# Side-chain changes in a nanobody against a BapA prefix-like domain

The target is the BapA prefix-like domain-containing protein of Acinetobacter indicus.

Target sequence: MPNIAVTSKETQQLLLSADTNTVTLSENSVVKIDTAIEDVASITREGNAAIVNLKNGEKIVIESYFDDPLDSHHIVFDNGEQLYWAEFANAAGEILPTIKYHFIETIRVC

Starting nanobody, numbered sequentially along the chain: QVQLVESGGGLVQVGGSLRLSCVVSGSIFAPSSMGWYRQAPGKRREMVADISYYGNTYYAGSVKGRFTISRDNAKKTSYLQMNNVKPEDTGVYYCRLLSLVAYWGQGTQVTVSS

Every structure and every verdict on binding here comes from computation, not from experiment.

## L100N

With L100N, predicted binding falls below that of the starting design, which serves as the template. The binder's Leu100, in CDR3, lies against Val30, His74 and Ile104 on the target's strands. Asparagine is similar in size but polar, and the mutant has no reliable docked position. Burying an amide against this largely hydrophobic patch probably costs more than it returns, and leucine stays.

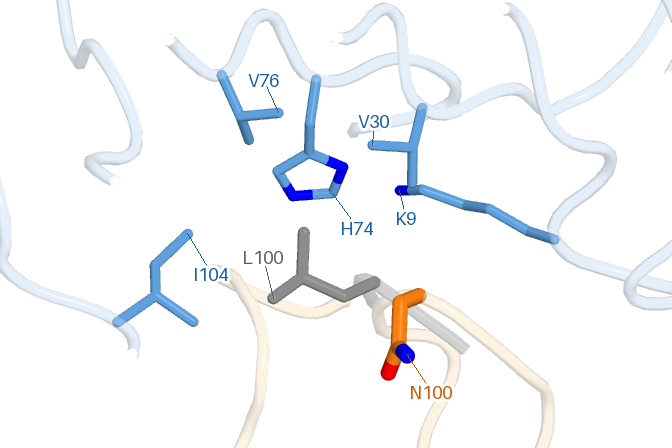
L100N, with the old side chain in gray, the new one in orange, and target residues Lys9, Val30, His74, Val76 and Ile104 in blue. Throughout, dashed lines are the polar contacts of just the one model drawn; some don't hold up in repeat predictions, and the text doesn't count them.

## V101A

Carrying V101A, the binder is expected to attach less firmly. Its Val101, also in CDR3, rests on Gln12 in a target loop. Alanine may be too short to reach that side chain, although the mutant's placement is too uncertain to confirm it. The change is dropped.

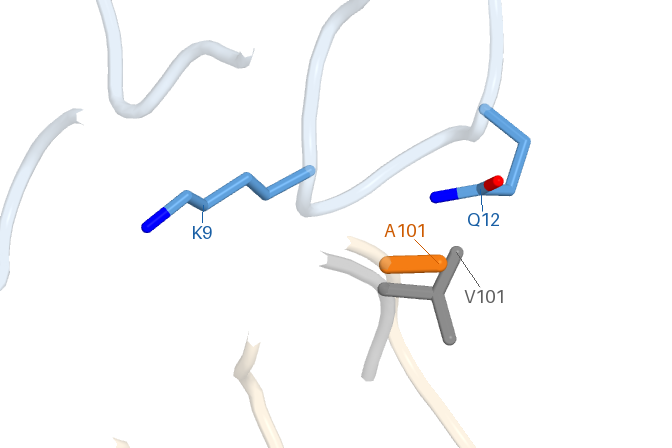
V101A beside the target's Lys9 and Gln12.

## L100P

The L100P mutant shows a loss in computed affinity. It gives up the leucine that meets the target's Val30, His74 and Ile104, and no clear binding mode emerges. Proline is nonpolar, so hydrophobicity alone seems insufficient: its ring lacks leucine's reach and may also distort CDR3. The template is unchanged.

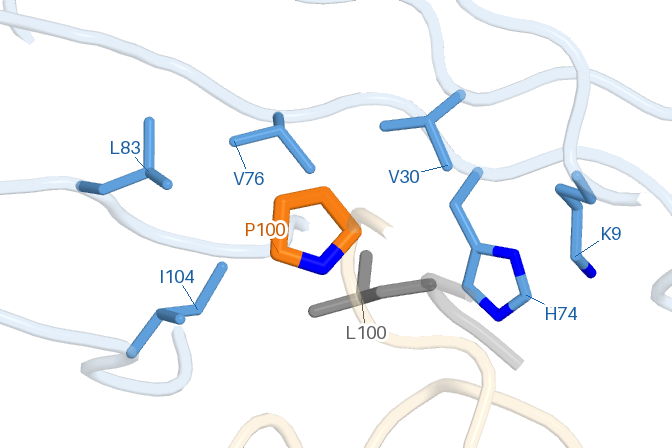
L100P among target residues Lys9, Val30, His74, Val76, Leu83 and Ile104.

## A30V/Y58D

With A30V/Y58D, predicted binding comes out much stronger than for the template. In CDR1, the binder's Ala30 only grazes the target's His74 and Trp85, whereas valine sits properly against both rings. In CDR2, Tyr58 leans on the target's Pro69, and the aspartate replacing it finds no lasting partner. The binder's Tyr53 also comes to rest on the target's Asp71.

Better nonpolar packing at position 30 is an attractive explanation, but the changes arrive together and neither can take the credit alone. Both go into the new template.

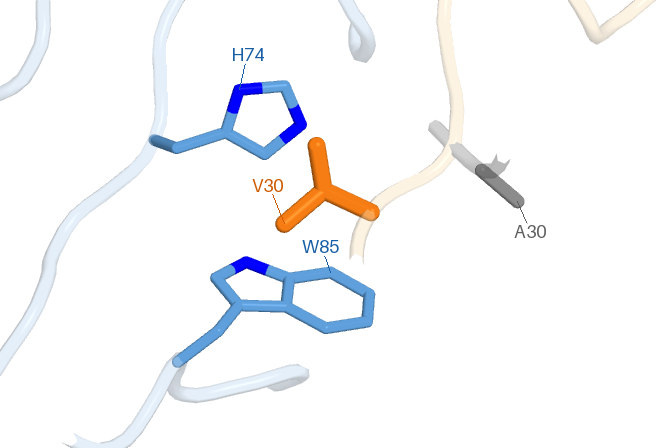
A30V near the target's His74 and Trp85, with the old binder superimposed on the new pose.

## V101T

V101T improves modelled binding over the template. Like valine, the binder's Thr101 lies against the target's Gln12, and in this model it also forms a hydrogen bond to it. Threonine keeps the branched shape while trading a methyl for a hydroxyl, which plausibly suits a polar neighbour. The change is carried forward with A30V/Y58D.

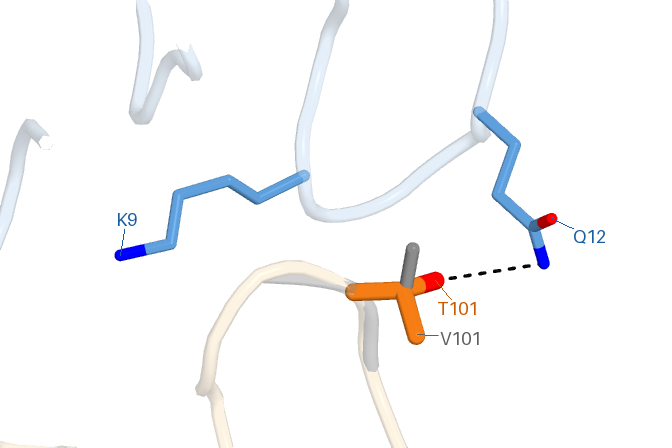
V101T with the target's Lys9 and Gln12.

## Y54V

Carrying Y54V, the binder is predicted to hold on far less firmly. Its Tyr54, in CDR2, spans Leu70, Asp71 and Ala91 in the target's loops, while valine reaches only Ala91. Over in CDR3, Leu98 also loses touch with the target's Glu10. The long aromatic side chain seems to bridge these loops and may help seat the whole nanobody. Tyrosine is retained.

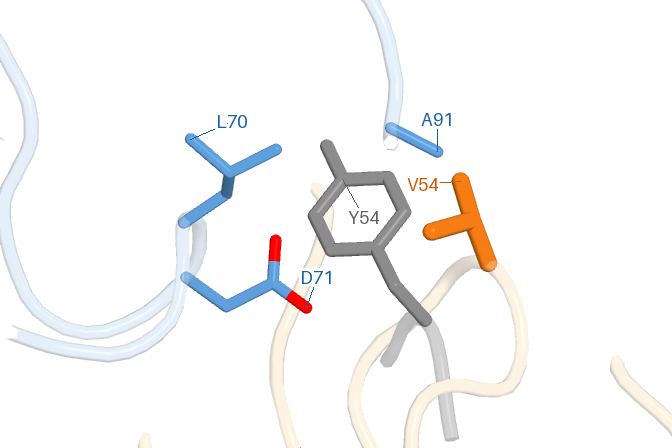
Y54V alongside target residues Leu70, Asp71 and Ala91.

## F29D/V30A

The F29D/V30A mutant suffers a large loss in predicted affinity. In the template's CDR1, Phe29 touches the target's Ile104, and Val30 covers the target's His74 and Trp85. With both replaced, the binder cannot be placed with confidence. Putting a charge near a hydrophobic surface and shortening the valine could each do harm, but their effects cannot be separated here. Neither is kept.

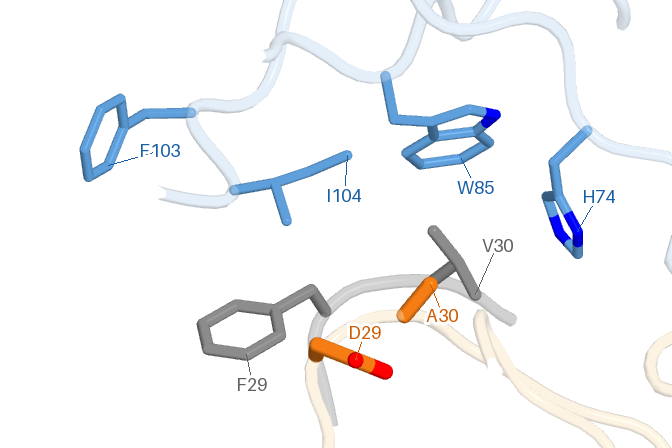
F29D/V30A overlaid on the earlier design's pose, with target residues His74, Trp85, Phe103 and Ile104.

## L100Y

With L100Y, computed binding is much weaker than for the template. The fit of the binder's Leu100 against the target's Val30, His74 and Ile104 gives way to a poorly defined complex. Tyrosine brings a long, rigid side chain tipped with a hydroxyl, and the patch may accommodate its bulk or its polarity badly. Leucine remains.

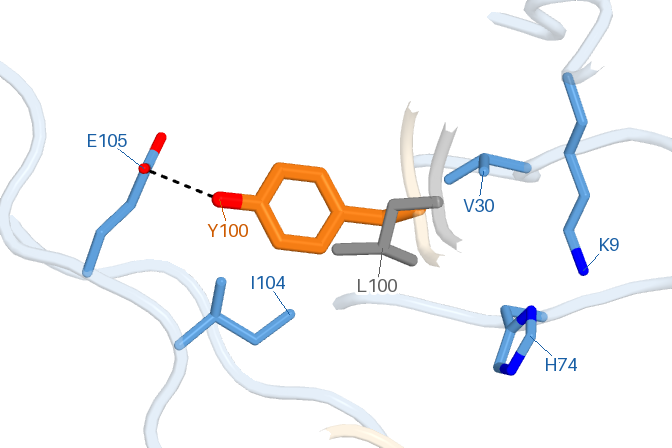
L100Y amid the target's Lys9, Val30, His74, Ile104 and Glu105.

## S52T

S52T weakens predicted binding relative to the template. The binder's Ser52, in CDR2, just brushes the target's Pro69 and Asp71, and threonine's extra methyl makes fuller contact with both. The contacts therefore do not explain the loss; touching more of the target need not mean fitting it better. Serine stays.

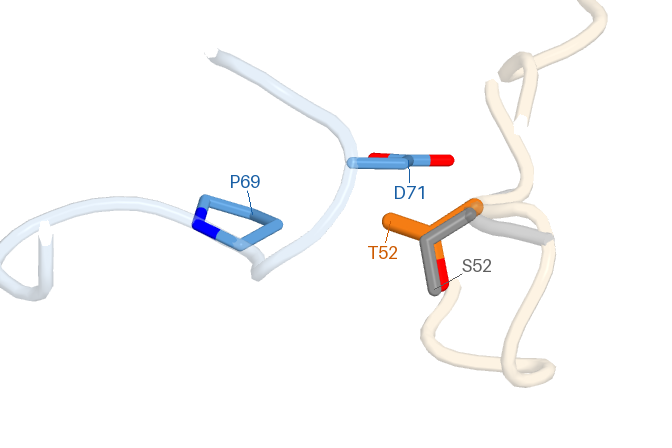
S52T next to the target's Pro69 and Asp71.

## F29V

Carrying F29V, the binder is expected to attach more firmly. Its residue 29 switches partners, from the target's Ile104 with phenylalanine to the target's Trp85 with valine. The binder's Val30 and Pro31 already lie on that tryptophan, so the gain may come from gathering compact nonpolar side chains around the indole. F29V joins A30V, Y58D and V101T in the template.

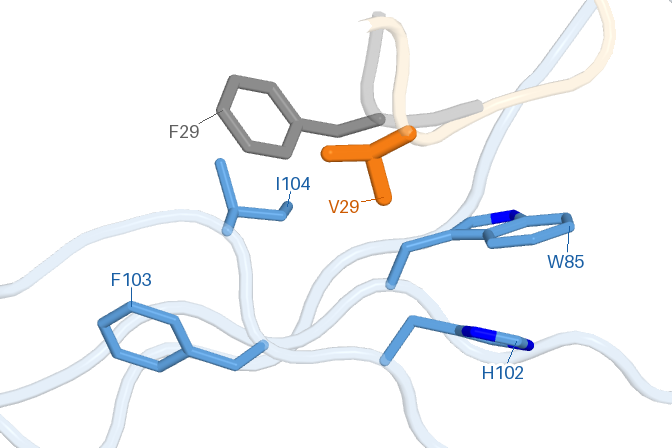
F29V with target residues Trp85, His102, Phe103 and Ile104.

## P31T

For P31T, the computed result is a large drop in affinity. The binder's Pro31 sets its ring against the target's Trp85 while its backbone hydrogen-bonds to the target's His74. The threonine mutant finds no convincing orientation. Proline probably holds CDR1 in a shape that serves both interactions, a restraint threonine cannot supply. The change is discarded.

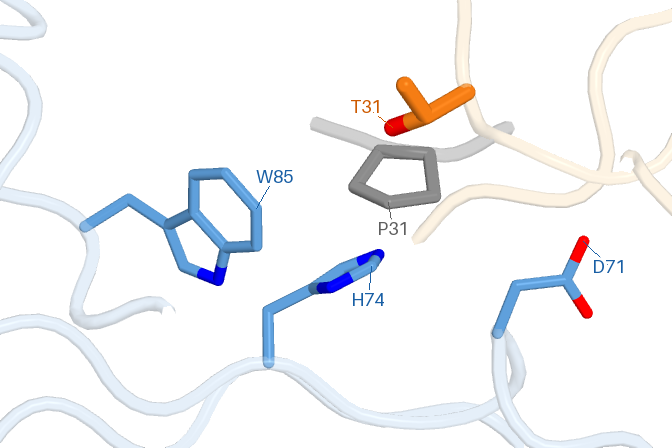
P31T placed on the earlier design's pose, beside the target's Asp71, His74 and Trp85.

## V30A/L100F

With V30A/L100F, modelled binding comes out weaker than for the template. The binder's Ala30 still meets the target's His74 and Trp85. Phe100 keeps leucine's partners on the target, Val30, His74 and Ile104, and extends to Val76 and Trp85.

That broader footprint does not account for the decline. Alanine may cover its partners less well, or the phenyl ring may crowd the site, and the pair leaves the question open. Neither change is adopted.

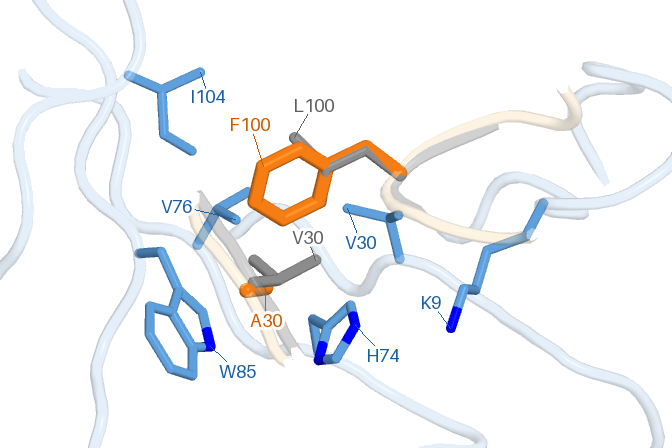
V30A/L100F among target residues Lys9, Val30, His74, Val76, Trp85 and Ile104.

## P31V

Predicted binding deteriorates sharply with P31V. Valine could in principle offer the target's Trp85 a nonpolar surface, as the binder's Pro31 does, yet the mutant yields no trustworthy complex. This suggests that proline's backbone geometry matters, perhaps by lining up the hydrogen bond to the target's His74. The template keeps its proline.

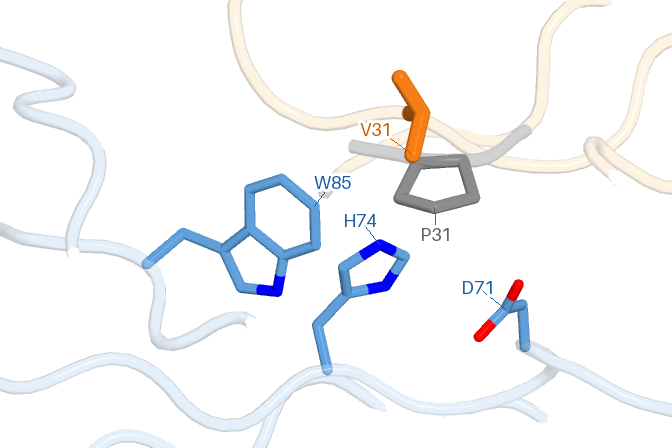
P31V near the target's Asp71, His74 and Trp85.

## S32T

Carrying S32T, the binder is predicted to grip far less firmly. Its Ser32, in CDR1, makes only glancing contact with the target's Asp71, and threonine makes no persistent contact at all. The larger differences are in the neighbours: the binder's Ser33 loses its backbone hydrogen bond to Asp71, Tyr53 comes off that same aspartate, and Tyr54 parts from the target's Leu70.

The added methyl seems to disturb how CDR1 and CDR2 together receive this target loop. Serine is retained.

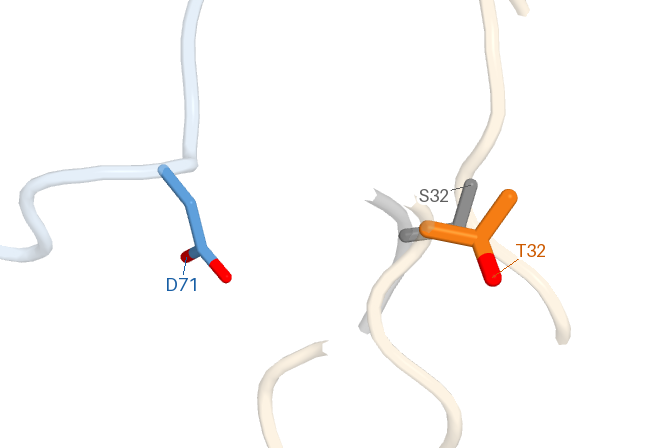
S32T beside the target's Asp71.

## S33P/L100Y

The S33P/L100Y mutant shows a steep loss in computed affinity. In the template, Ser33 makes a backbone hydrogen bond with the target's Asp71, and Leu100 sits on the target's Val30, His74 and Ile104; the mutant's contacts cannot be read reliably. Proline has no amide hydrogen and restricts the backbone, so it could upset that bond. But L100Y alone was already very unfavorable in an earlier template, leaving proline's share unknown. Both changes are dropped.

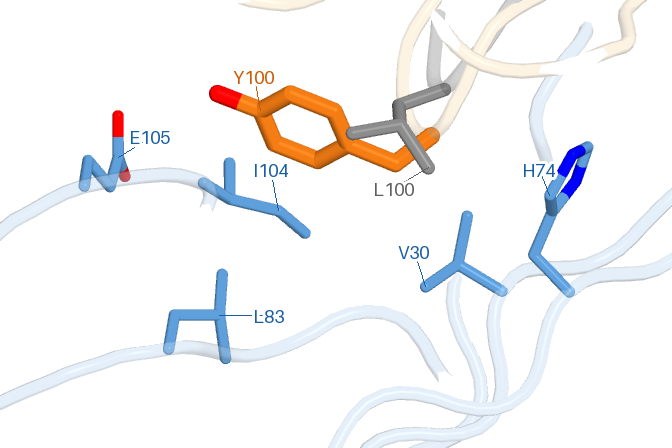
L100Y with target residues Val30, His74, Leu83, Ile104 and Glu105.

## Y54I/S99L

With Y54I/S99L, predicted binding is far weaker than for the template. The changes replace the binder's Tyr54, which lies across the target's Leu70, Asp71 and Ala91, and its Ser99, which makes a backbone hydrogen bond to the target's Lys9. No well-defined arrangement results. Losing the ring echoes Y54V and might be enough, though leucine could also unsettle CDR3. The template stands.

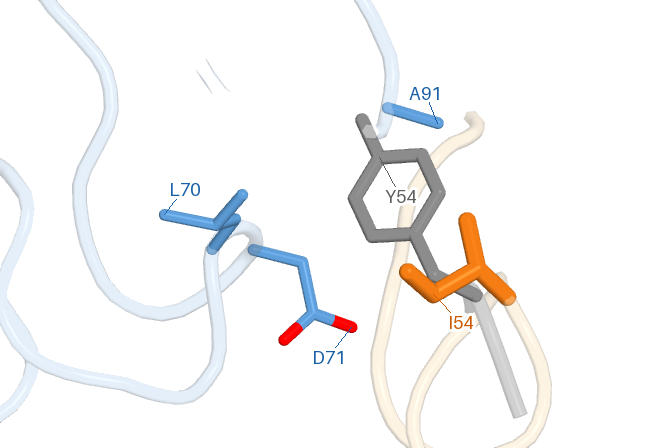
Y54I superimposed on the earlier design's pose, with the target's Leu70, Asp71 and Ala91.

## P31F

P31F sends modelled binding far below the template's. An aromatic ring might seem a natural partner for the target's Trp85, but the mutant fails to dock consistently. As with threonine and valine, the likely cost is the loop shape that lets the binder's Pro31 meet Trp85 while bonding to the target's His74, and bulk may add to it. Proline stays.

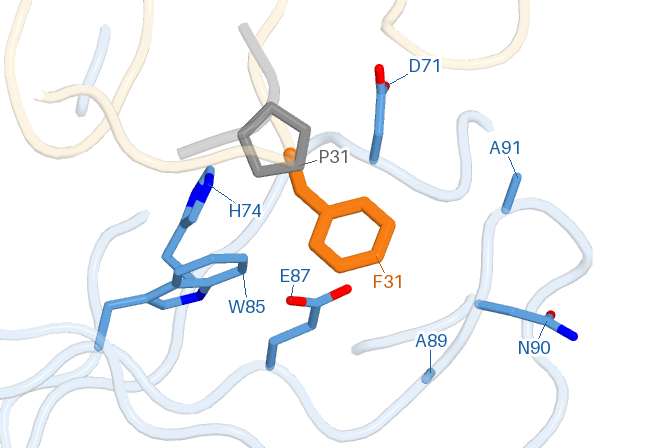
P31F among target residues Asp71, His74, Trp85, Glu87, Ala89, Asn90 and Ala91.

## T101W

Carrying T101W, the binder is expected to attach less firmly. In the current template, Thr101 rests on the target's Gln12, though the hydrogen bond seen earlier is no longer evident. Tryptophan rests on the same residue and gains no new partner, so the contacts say little about the loss. The indole may simply be too large to be useful here, and threonine is kept.

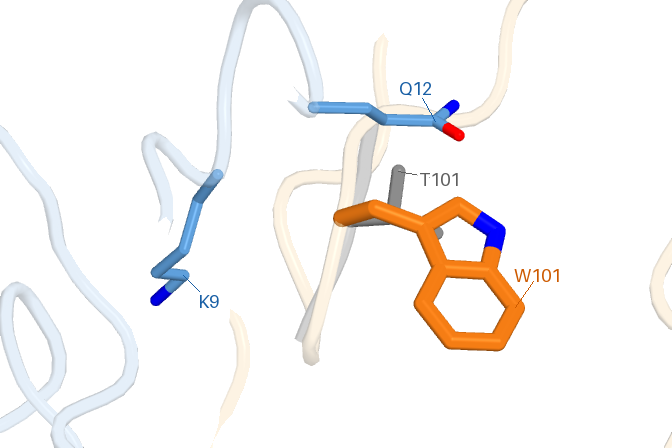
T101W next to the target's Lys9 and Gln12.

## F29V/A30V/Y58D/V101T: the final design

The best design overall carries F29V/A30V/Y58D/V101T. It is predicted to bind far better than the starting nanobody, and its interface is modelled with confidence.

Final sequence: QVQLVESGGGLVQVGGSLRLSCVVSGSIVVPSSMGWYRQAPGKRREMVADISYYGNTDYAGSVKGRFTISRDNAKKTSYLQMNNVKPEDTGVYYCRLLSLTAYWGQGTQVTVSS

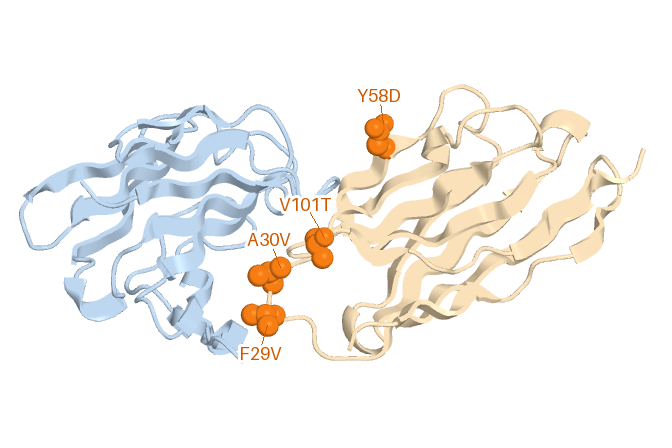
The whole final complex, with the target in pale blue, the binder in pale orange and the side chains that differ from the start as orange spheres.

## What this target wants from a binder

Against the target's strands, the predictions favor nonpolar side chains of modest size. The binder's Val29, Val30 and Pro31 gather on the target's Trp85, with the latter two also engaging His74, and threonine, valine and phenylalanine are all very poor substitutes for the proline. Leu100 covers the target's Val30, His74 and Ile104. Asparagine, proline and tyrosine all fare worse there, as does phenylalanine when paired with V30A.

At the target loop from Pro69 to Asp71, the models favor small serines beside aromatic rings. The binder's Ser33 and Tyr53 make backbone hydrogen bonds to Asp71, Ser52 touches Pro69, and Tyr54 reaches from this loop to the target's Ala91. Even an extra methyl at binder position 32 or 52 is best avoided, as is trading Tyr54 for a short branched residue. A tyrosine at position 58 appears dispensable, at least alongside A30V.

Near the target's N-terminus, the favored contacts are more polar. The binder's Arg96 forms a salt bridge with the target's Glu10, Leu98 lies against the target's Lys9, Glu10 and Asn28, and Ser99 and Ala102 make backbone hydrogen bonds to that lysine. None of these binder residues is changed on its own, so their importance is inferred from the structure. Opposite the target's Gln12, the predictions favor a small, branched, polar threonine at position 101 over valine, alanine or tryptophan.